# Reading a Charged and Greasy Surface: A Nanobody Against a Recombinase Family Protein

The target is a recombinase family protein from an unclassified Kitasatospora species, and the sequence shown may be only one of its domains. Recombinases are enzymes that cut and rejoin DNA. The binder is a nanobody, a single antibody domain that reaches its target mainly through three loops, CDR1, CDR2 and CDR3. The structures and binding outcomes below are all computed with a model; none is measured in a laboratory.

Target sequence: MQLANAASGWGSNSVTVASYVVSPGPGWPALQFSDCRAAAERHGWTVGREFTDYTPPGFERLDLGEQWRMTLRMAESGLLDGIVLHDLTTVTSDTQDYLTLVNWAADHCTFALVVNGGEYGRDHLIGRRPVTTTAVA

Starting binder sequence: QVQLVESGGGLVQPGGSLRLSCAASGSISSFFSVGWYRQAPGEQRESVASMRSSGRTAYADSVKGRFTISRDNAKNTVALQMNSLKPEDTAVYYCHAFDLSSKGAAEYWGQGTQVTVSS

The two are predicted to dock like this:
């Protein structure tokens, strides 16, 4: 096996992602994380971290959840190659939010695979598809 | 680096009003969200009010109808108008901004301003 010369950023021998779920209830959202894992497996990606936020009944979601903000920072820093996001509407409230996420992912060479993209469909890819390991010629 | 500086805290009687202000060294309209958090002694920090770049606002149920978040893009400030104050509103209030841009995902926090509601 030839050595891969990894540059900073994303694109590695194996793609490692974080999964993110806004929990529908107070317990661990095992079903939603299972959906994210299945999506990652269809692409040959490894789920390295699972993040979740929960807003109790009767509370309005005030801002992006703390674990979503952490997920974004880890993907941007290269600690993870990208994100598997369960439901787009849990982190975007309008078209401007969506475009901000798209531009950020492109600018930082990362991606989010959205299991439920709403109007954008299922398994919707935001950002650049991860680069597979380049074989040395 | 963006700096956030809060002002306007103080001592007020129950039922009174205060207006907090947060001055930012960067353009406030460019942040993905800006908002206010508070922390009472021995408690976890909690979100109180937020505003997206679009102007969309959200509030904790405990302050709805009493608090109003606003921003002034010309003065580069975010304000929290707090009316009908209650003793349970006593806390250190922090300005918070989250940026999601070509410069990255970044959080900024002020140093906090004390609000005390007491007779």
């Amino acid at each position: 096996m030839q050595l891969a010369n990894a540059a900073s950023g994303w694109g590695s021998n194996s793609v490692t992602v974080a999964s993110y779920v806004v929990s529908p209830g107070p317990g661990w959202p095992a079903l939603q994380f299972s959906d994210c894992r299945a999506a990652a497996e269809r692409h040959g990606w490894t789920v390295g971290r699972e993040f979740t936020d929960y807003t109790p009944p009767g509370f309005e979601r005030l801002d992006l959840g703390e674990q979503w903000r952490m997920t974004l920072r880890m993907a941007e820093s290269g600690l993870l190659d990208g994100i598997v996001l369960h439901d787009l509407t849990t982190v975007t409230s309008d078209t401007q939010d969506y475009l901000t996420l798209v531009n950020w992912a492109a600018d930082h060479c990362t991606f989010a695979l959205v299991v439920n993209g709403g109007e954008y469909g299922r398994d919707h890819l935001i950002g650049r598809r991860p680069v597979t390991t380049t074989a040395v010629a | 680096q963006v700096q956030l500086v809060e002002s306007g805290g103080g001592l007020v009687q129950p039922g009174g009003s205060l207006r907090l202000s947060c001055a930012a060294s960067g353009s406030i309209s460019s942040f993905f969200s800006v908002g206010w958090y508070r922390q009472a002694p021995g408690e976890q920090r909690e979100s109180v009010a937020s505003m997206r770049s679009s102007g969309r606002t959200a509030y904790a149920d405990s302050v709805k109808g009493r608090f109003t978040i606003s921003r002034d893009n010309a003065k580069n400030t975010v304000a929290l108008q707090m009316n009908s104050l209650k003793p349970e509103d006593t806390a250190v209030y922090y300005c918070h901004a989250f940026d999601l841009s070509s410069k990255g995902a970044a959080e900024y926090w002020g140093q906090g301003t004390q609000v005390t509601v007491s007779s």

Residues are numbered sequentially along each chain as shown, not by an antibody numbering scheme.

The site poses a mixed chemical problem. The target offers greasy surface at Leu62, Leu64, Leu72 and Trp104, but charges surround it: Arg61, Arg69 and Arg73 are positive, while Glu60, Glu76, Asp97 and Asp107 are negative. A binder must cover the greasy part and answer each charge with its opposite. In the starting model, the binder's Phe98 and Leu100 do the first job, and its Arg52, Lys64 and Glu107 do the second. Each trial changes one residue of the current baseline, the best design so far.

## 1. Trial 1: phenylalanine 98 to leucine

The substitution is phenylalanine 98 to leucine, in CDR3. It comes out far behind the baseline in the prediction, so the starting design stays. In the baseline, Phe98 lies against the target's Leu64, Arg69 and Leu72. With leucine, the model finds no placement it trusts, so no new contacts can be read. Leucine is also greasy, but it is smaller and has no aromatic ring, and that loss probably matters here.

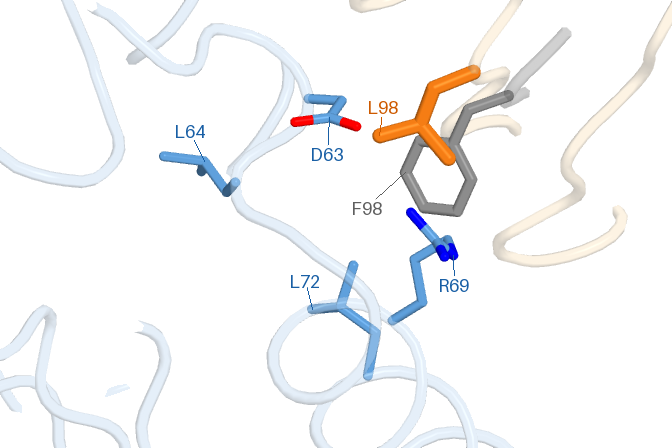
Close-up of phenylalanine 98 to leucine, old side chain in gray, new one in orange, and target residues Asp63, Leu64, Arg69 and Leu72 in blue. Dashes in these pictures mark polar contacts in a single prediction; the description keeps to bonds found in a majority of the models.

## 2. Trial 2: lysine 103 to glutamine

Here lysine 103 of CDR3 becomes glutamine. Predicted affinity falls, plainly though not drastically, and the baseline is unchanged. Lys103 sits at the edge of the interface, only just reaching the target's Glu76 and His108; Gln103 keeps a marginal contact with His108 alone. Elsewhere the binder's Tyr37 settles against Asp63 and its Ala60 against Phe59, yet these gains don't rescue the design. One likely factor is the loss of a positive charge near Glu76.

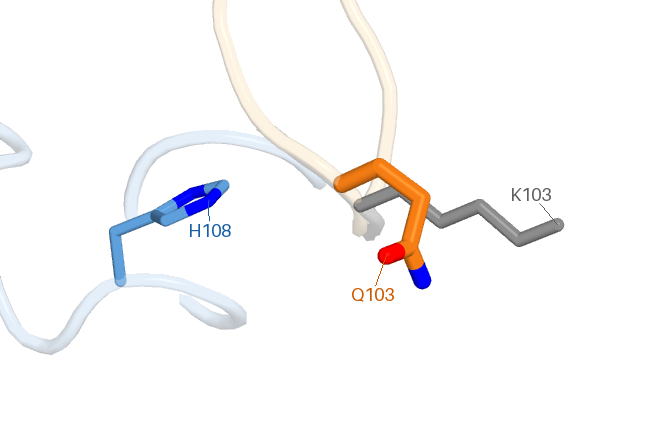
Close-up of lysine 103 to glutamine, with target residue His108.

## 3. Trial 3: arginine 52 to histidine

Arginine 52 to histidine is a CDR2 substitution. The prediction puts it far behind, and the starting design remains the baseline. Arg52 forms a salt bridge with the target's Asp97, although it also lies near the like-charged Arg61. The histidine variant gets no reliable modelled placement. Histidine is shorter and often uncharged, so it is probably a poor substitute as a partner for Asp97.

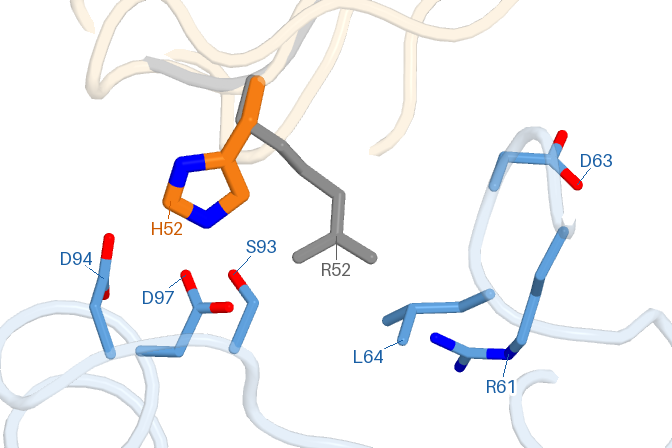
Close-up of arginine 52 to histidine, the variant laid onto the earlier design's pose, with target residues Arg61, Asp63, Leu64, Ser93, Asp94 and Asp97.

## 4. Trial 4: alanine 105 to glycine

Alanine 105, in CDR3, is replaced by glycine. Predicted affinity drops sharply, and the baseline stays as it was. The backbone of Ala105 hydrogen-bonds to the target's Glu76. Glycine could in principle make the same bond, but the model no longer places the binder with confidence. Glycine makes a chain more flexible, so the loop may hold its shape less well.

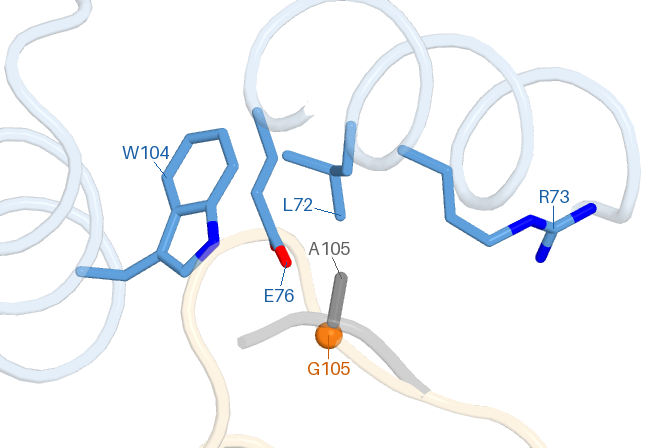
Close-up of alanine 105 to glycine, the variant laid onto the earlier design's pose, with target residues Leu72, Arg73, Glu76 and Trp104.

## 5. Trial 5: alanine 58 to threonine

In CDR2, alanine 58 becomes threonine. The prediction barely separates it from the baseline, which is therefore kept. Ala58 rests against the target's Glu60 and Leu62. Thr58 stays against Leu62 and adds a side-chain hydrogen bond to that residue's backbone, but its contact with Glu60 goes. The binder's Ser33 also gains a hydrogen bond to Asp63. The gains and the loss may roughly cancel.

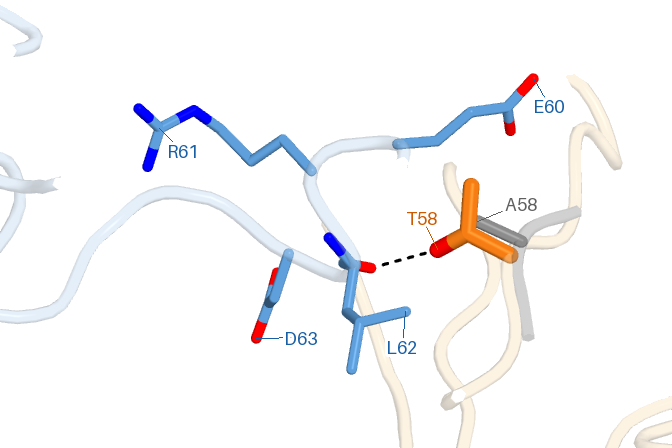
Close-up of alanine 58 to threonine, with target residues Glu60, Arg61, Leu62 and Asp63.

## 6. Trial 6: glycine 104 to arginine

Glycine 104 to arginine puts a long, charged side chain into CDR3 where there was none. It lands far behind in the prediction, and the baseline doesn't change. Gly104 contributes a backbone hydrogen bond to the target's His108. Once arginine is there, the modelled complex is no longer dependable. The likeliest reason is size: the loop runs close to the target here and may have no room for a side chain.

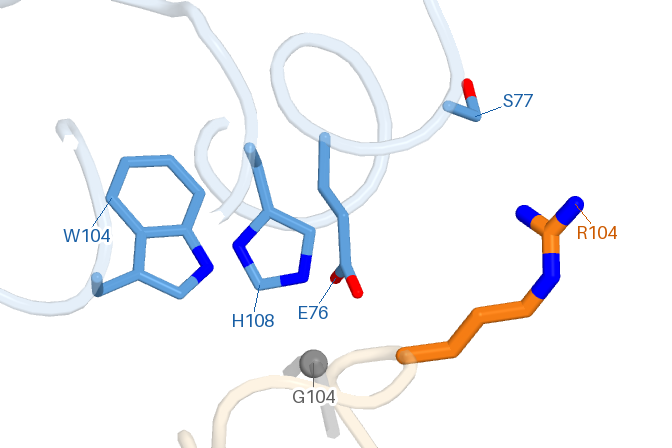
Close-up of glycine 104 to arginine, with target residues Glu76, Ser77, Trp104 and His108.

## 7. Trial 7: glutamate 107 to aspartate

Glutamate 107, near the end of CDR3, becomes aspartate, an acid one carbon shorter. It comes out ahead in the prediction and becomes the new baseline. Glu107 lies against the target's Arg69 and forms salt bridges with both Arg69 and Arg73. Asp107 does all of this too. The negative charge is kept, as two arginines would demand, but the listed contacts don't explain why the shorter acid does better.

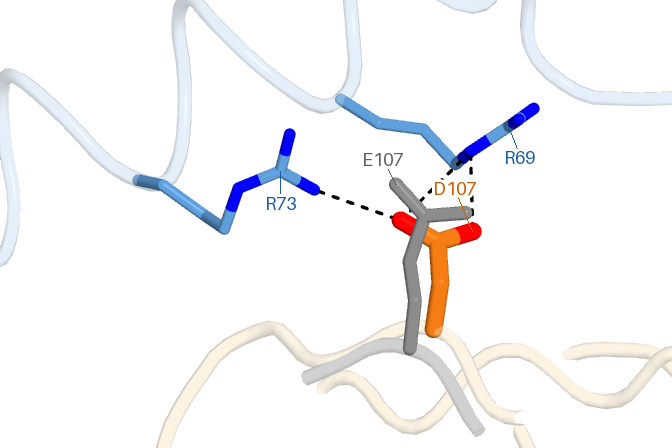
Close-up of glutamate 107 to aspartate, with target residues Arg69 and Arg73.

## 8. Trial 8: alanine 105 to proline

Position 105 returns, now on the Asp107 baseline, with alanine changed to proline. Predicted affinity falls steeply, and the baseline holds. The backbone hydrogen bond from Ala105 to the target's Glu76 is again what is at stake, and again the model can't commit to a placement. Proline stiffens a chain where glycine loosens it. Since both fail in the prediction, the loop probably needs the ordinary backbone behavior that alanine allows.

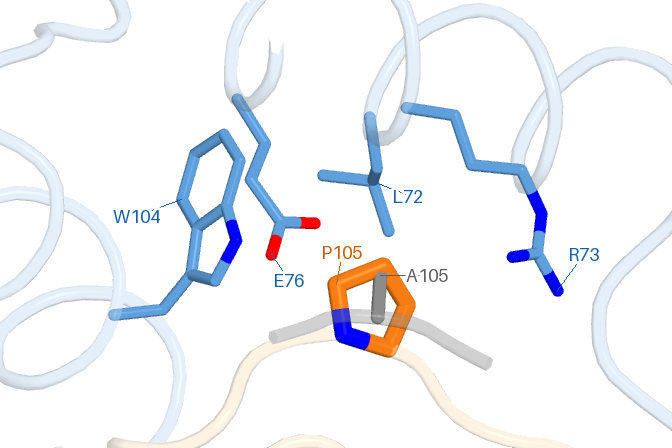
Close-up of alanine 105 to proline, with target residues Leu72, Arg73, Glu76 and Trp104.

## 9. Trial 9: serine 102 to glutamate

Serine 102 to glutamate adds a negative charge to CDR3. The predicted affinity is about level with the baseline's, and the baseline is retained. Ser102 lies against the target's Asp107 and makes a backbone hydrogen bond to His108. Glu102 keeps both contacts, but now holds its charge close to the like-charged Asp107. The preserved contacts may be what offsets that unfavorable pairing.

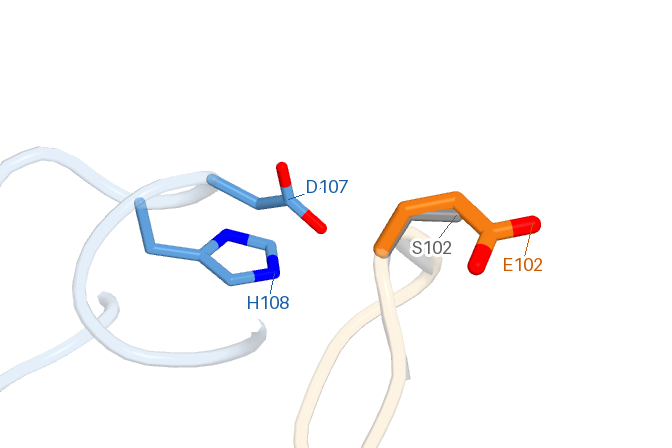
Close-up of serine 102 to glutamate, with target residues Asp107 and His108.

## 10. Trial 10: phenylalanine 98 to lysine

Phenylalanine 98 is replaced by lysine. The variant comes out behind in the prediction, so the baseline stays. Phe98's contacts with the target's Leu64, Arg69 and Leu72 disappear, and the whole binder is modelled in a different pose. Lys98 now hydrogen-bonds to the backbone of the target's Ser23 and Tyr54 and lies against Pro24 and Tyr54. A charged chain is a poor match for the leucines that Phe98 covered, which may be why the original arrangement is lost.

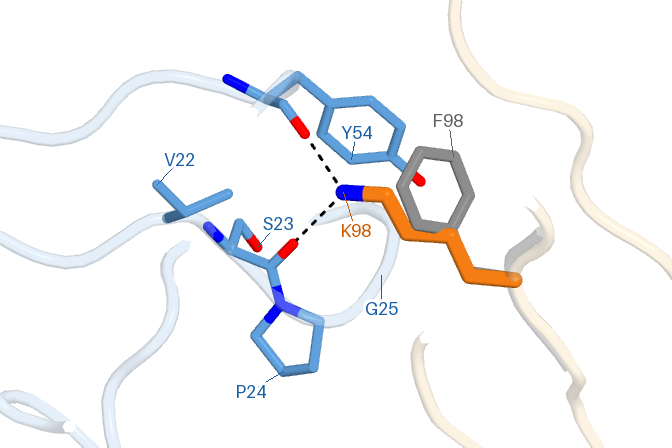
Close-up of phenylalanine 98 to lysine, the old binder laid onto the new pose, with target residues Val22, Ser23, Pro24, Gly25 and Tyr54.

## 11. Trial 11: arginine 52 to glutamate

Arginine 52 to glutamate reverses the charge at this CDR2 position. The predicted loss is large, and the baseline is untouched. Arg52 holds a salt bridge with the target's Asp97. Glutamate can't form it and would bring a second negative charge to the same spot, so repulsion is a reasonable inference. The model offers no trustworthy placement. Histidine, tried earlier, also fared far worse, which fits a need for a firm positive charge.

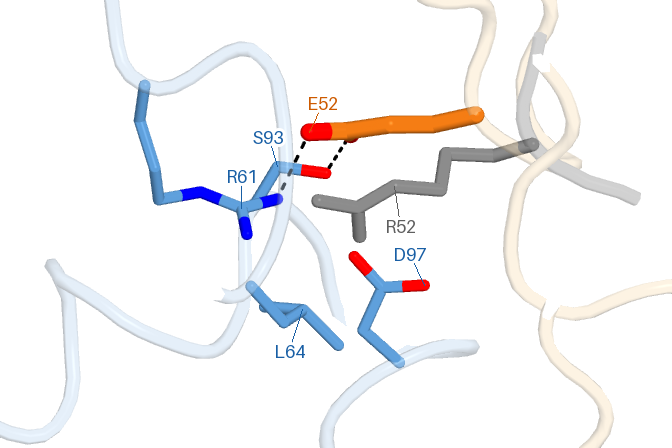
Close-up of arginine 52 to glutamate, with target residues Arg61, Leu64, Ser93 and Asp97.

## 12. Trial 12: phenylalanine 98 to leucine, on the current baseline

This repeats the substitution of Trial 1, phenylalanine 98 to leucine, now with Asp107 in place. Once more it falls far behind in the prediction, and the baseline remains. Phe98 still covers the target's Leu64, Arg69 and Leu72, and the leucine variant still has no reliable modelled position. The improved acid at 107 doesn't make up for the missing ring, whose size and aromatic character probably both count.

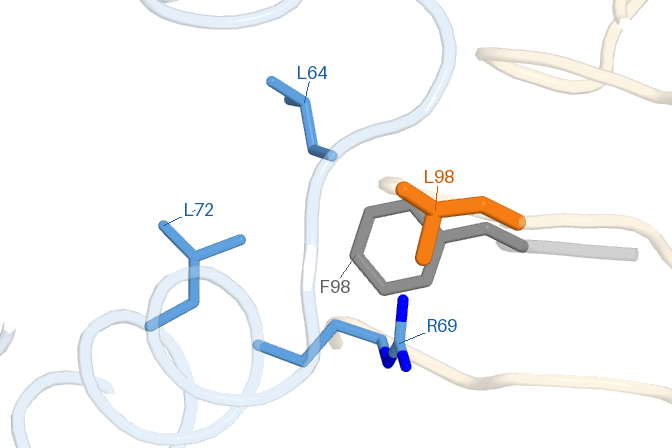
Close-up of phenylalanine 98 to leucine on the current baseline, with target residues Leu64, Arg69 and Leu72.

## 13. Trial 13: lysine 103 to arginine

Lysine 103 to arginine trades one positive side chain for another. Predicted affinity rises, and this design becomes the baseline, now carrying Arg103 and Asp107. The contacts say little about why: both lysine and arginine make only a marginal approach to the target's His108. What can be said is that the positive charge survives, whereas glutamine, which removed it, came out behind.

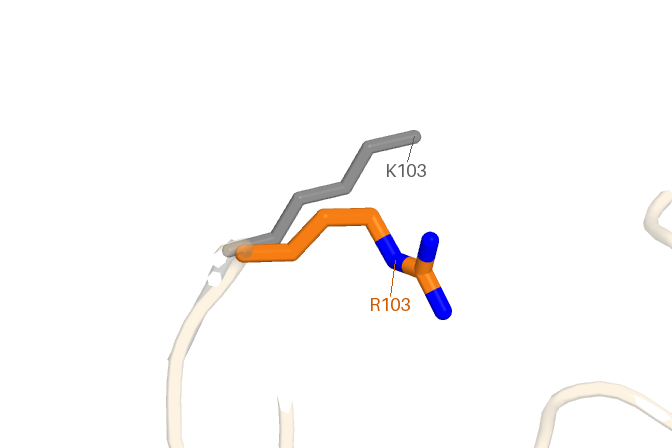
Close-up of lysine 103 to arginine, with no target residue close enough to be drawn.

## 14. Trial 14: phenylalanine 98 to asparagine

Phenylalanine 98 becomes asparagine, which is small and polar. The variant trails the baseline by a wide margin in the prediction and is not carried forward. Phe98's cover over the target's Leu64, Arg69 and Leu72 has no evident replacement, because the model again fails to place the binder reliably. Asparagine has neither the bulk nor the greasy surface to do that job, which is the probable reason.

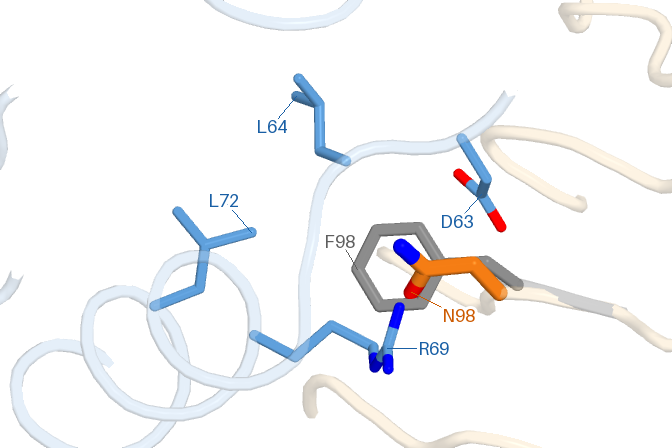
Close-up of phenylalanine 98 to asparagine, with target residues Asp63, Leu64, Arg69 and Leu72.

## 15. Trial 15: serine 50 to arginine

In CDR2, serine 50 becomes arginine. It comes out behind in the prediction, and the baseline stays. The side chain of Ser50 hydrogen-bonds to the backbone of the target's Leu62. Arg50 gives up that bond and instead lies against Leu62 and Asp63, with no salt bridge to Asp63 in the model. In CDR3, Ala105 also loses its contact with Leu72. The larger side chain may disturb a fit that suited a small one.

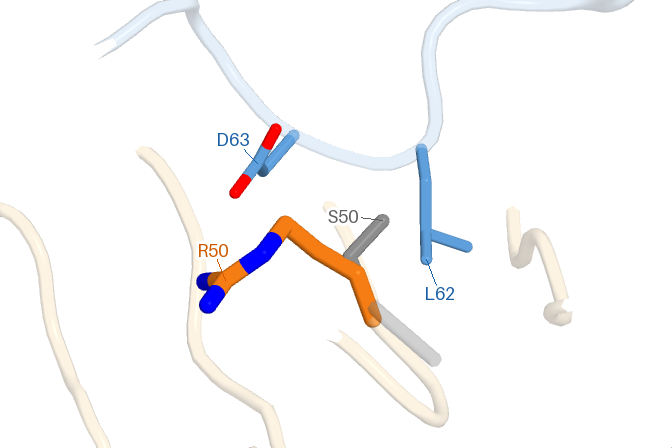
Close-up of serine 50 to arginine, with target residues Leu62 and Asp63.

## 16. Trial 16: serine 53 to methionine

Serine 53 to methionine puts a long, greasy side chain in CDR2. Predicted affinity rises, and the new baseline carries Met53, Arg103 and Asp107. Ser53 hydrogen-bonds to the target's Gln96; Met53 loses that bond but lies against the same residue. Beside it, the backbone of the binder's Ser54 gains a hydrogen bond to Gln96, while Ala105 loses its contact with Leu72. Methionine's greater reach probably gives Gln96 better cover.

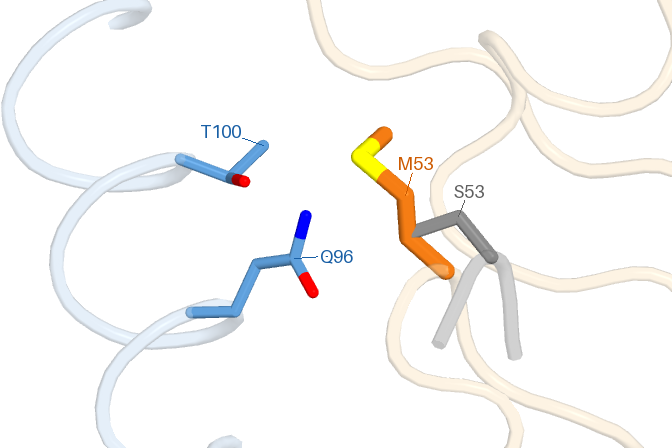
Close-up of serine 53 to methionine, with target residues Gln96 and Thr100.

## 17. Trial 17: glycine 104 to aspartate

Glycine 104 is tested again, this time as aspartate. The prediction sets it far behind, and the baseline is kept. Here Gly104 only skims the target's Glu76, Trp104 and His108. The aspartate variant has no dependable placement. Arginine and aspartate carry opposite charges, yet both fail in the prediction, so the shared problem is more likely the presence of a side chain than its charge.

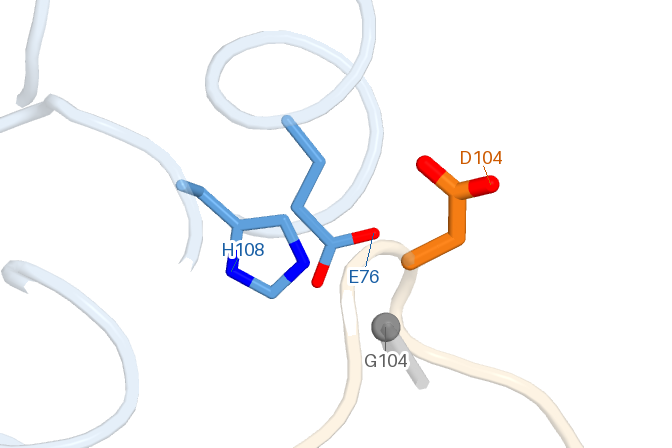
Close-up of glycine 104 to aspartate, with target residues Glu76 and His108.

## 18. Trial 18: serine 101 to histidine

Serine 101, in CDR3, becomes histidine. Predicted affinity falls by a large margin, and the baseline stands. The backbone of Ser101 hydrogen-bonds to the target's His108. In the variant that bond is gone, and His101 comes only marginally near Trp104 and His108. The bulkier ring may push the loop out of the position that the bond requires.

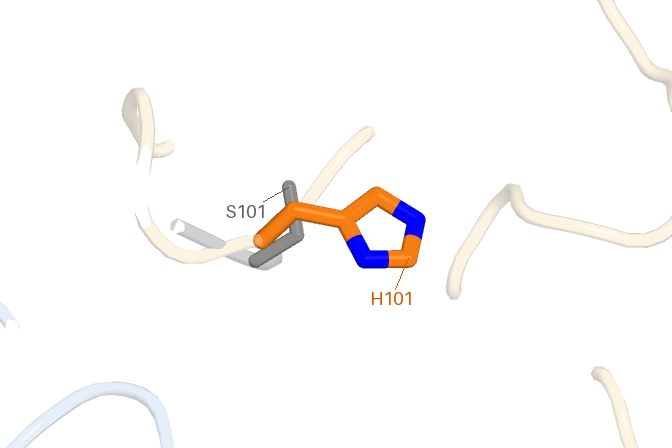
Close-up of serine 101 to histidine, with no target residue close enough to be drawn.

## The best design

The best design is the one carrying serine 53 to methionine, lysine 103 to arginine and glutamate 107 to aspartate. It comes out far ahead of the starting design in the prediction, and its modelled interface is confident.

Final binder sequence: QVQLVESGGGLVQPGGSLRLSCAASGSISSFFSVGWYRQAPGEQRESVASMRMSGRTAYADSVKGRFTISRDNAKNTVALQMNSLKPEDTAVYYCHAFDLSSRGAADYWGQGTQVTVSS

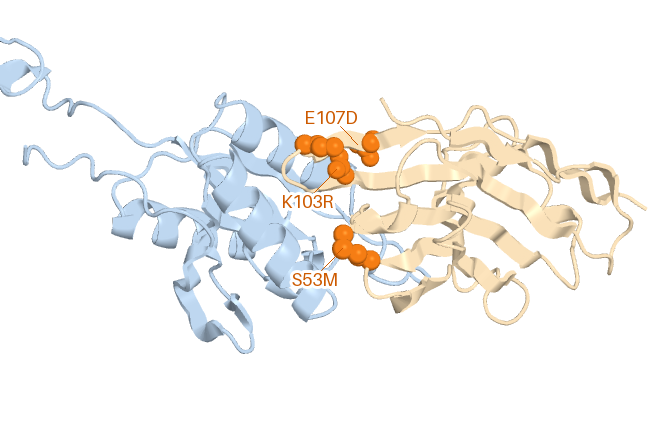
The whole final complex, target in pale blue and binder in pale orange, with the side chains that differ from the start shown as orange spheres.

## What this target wants from a binder

The predictions favor a large aromatic side chain at position 98, over the target's Leu64, Arg69 and Leu72. Leucine, lysine and asparagine all fall behind there. Position 52 wants arginine to pair with Asp97; neither histidine nor the oppositely charged glutamate serves. Position 107 wants an acid facing Arg69 and Arg73, with aspartate preferred to glutamate for reasons the contacts don't show.

The tip of CDR3 is best left compact. Glycine 104 tolerates neither side chain tried, alanine 105 accepts neither glycine nor proline, and serine 101, tested only once, does poorly as histidine. At position 103 a positive charge is favored, arginine most of all, though its contacts are too slight to explain why.

In CDR2, methionine at 53 is predicted to cover Gln96 better than serine, while serine 50 is better left small than made into arginine. Positions 58 and 102 look more forgiving, since threonine and glutamate there change little. Leu100, Phe32 and Lys64 also make contacts in the final model, but no substitution tests them, so their importance remains an inference.

The general lesson is to cover the leucines with an aromatic ring, match each charge with its opposite, and avoid adding bulk where the loop's backbone meets the target.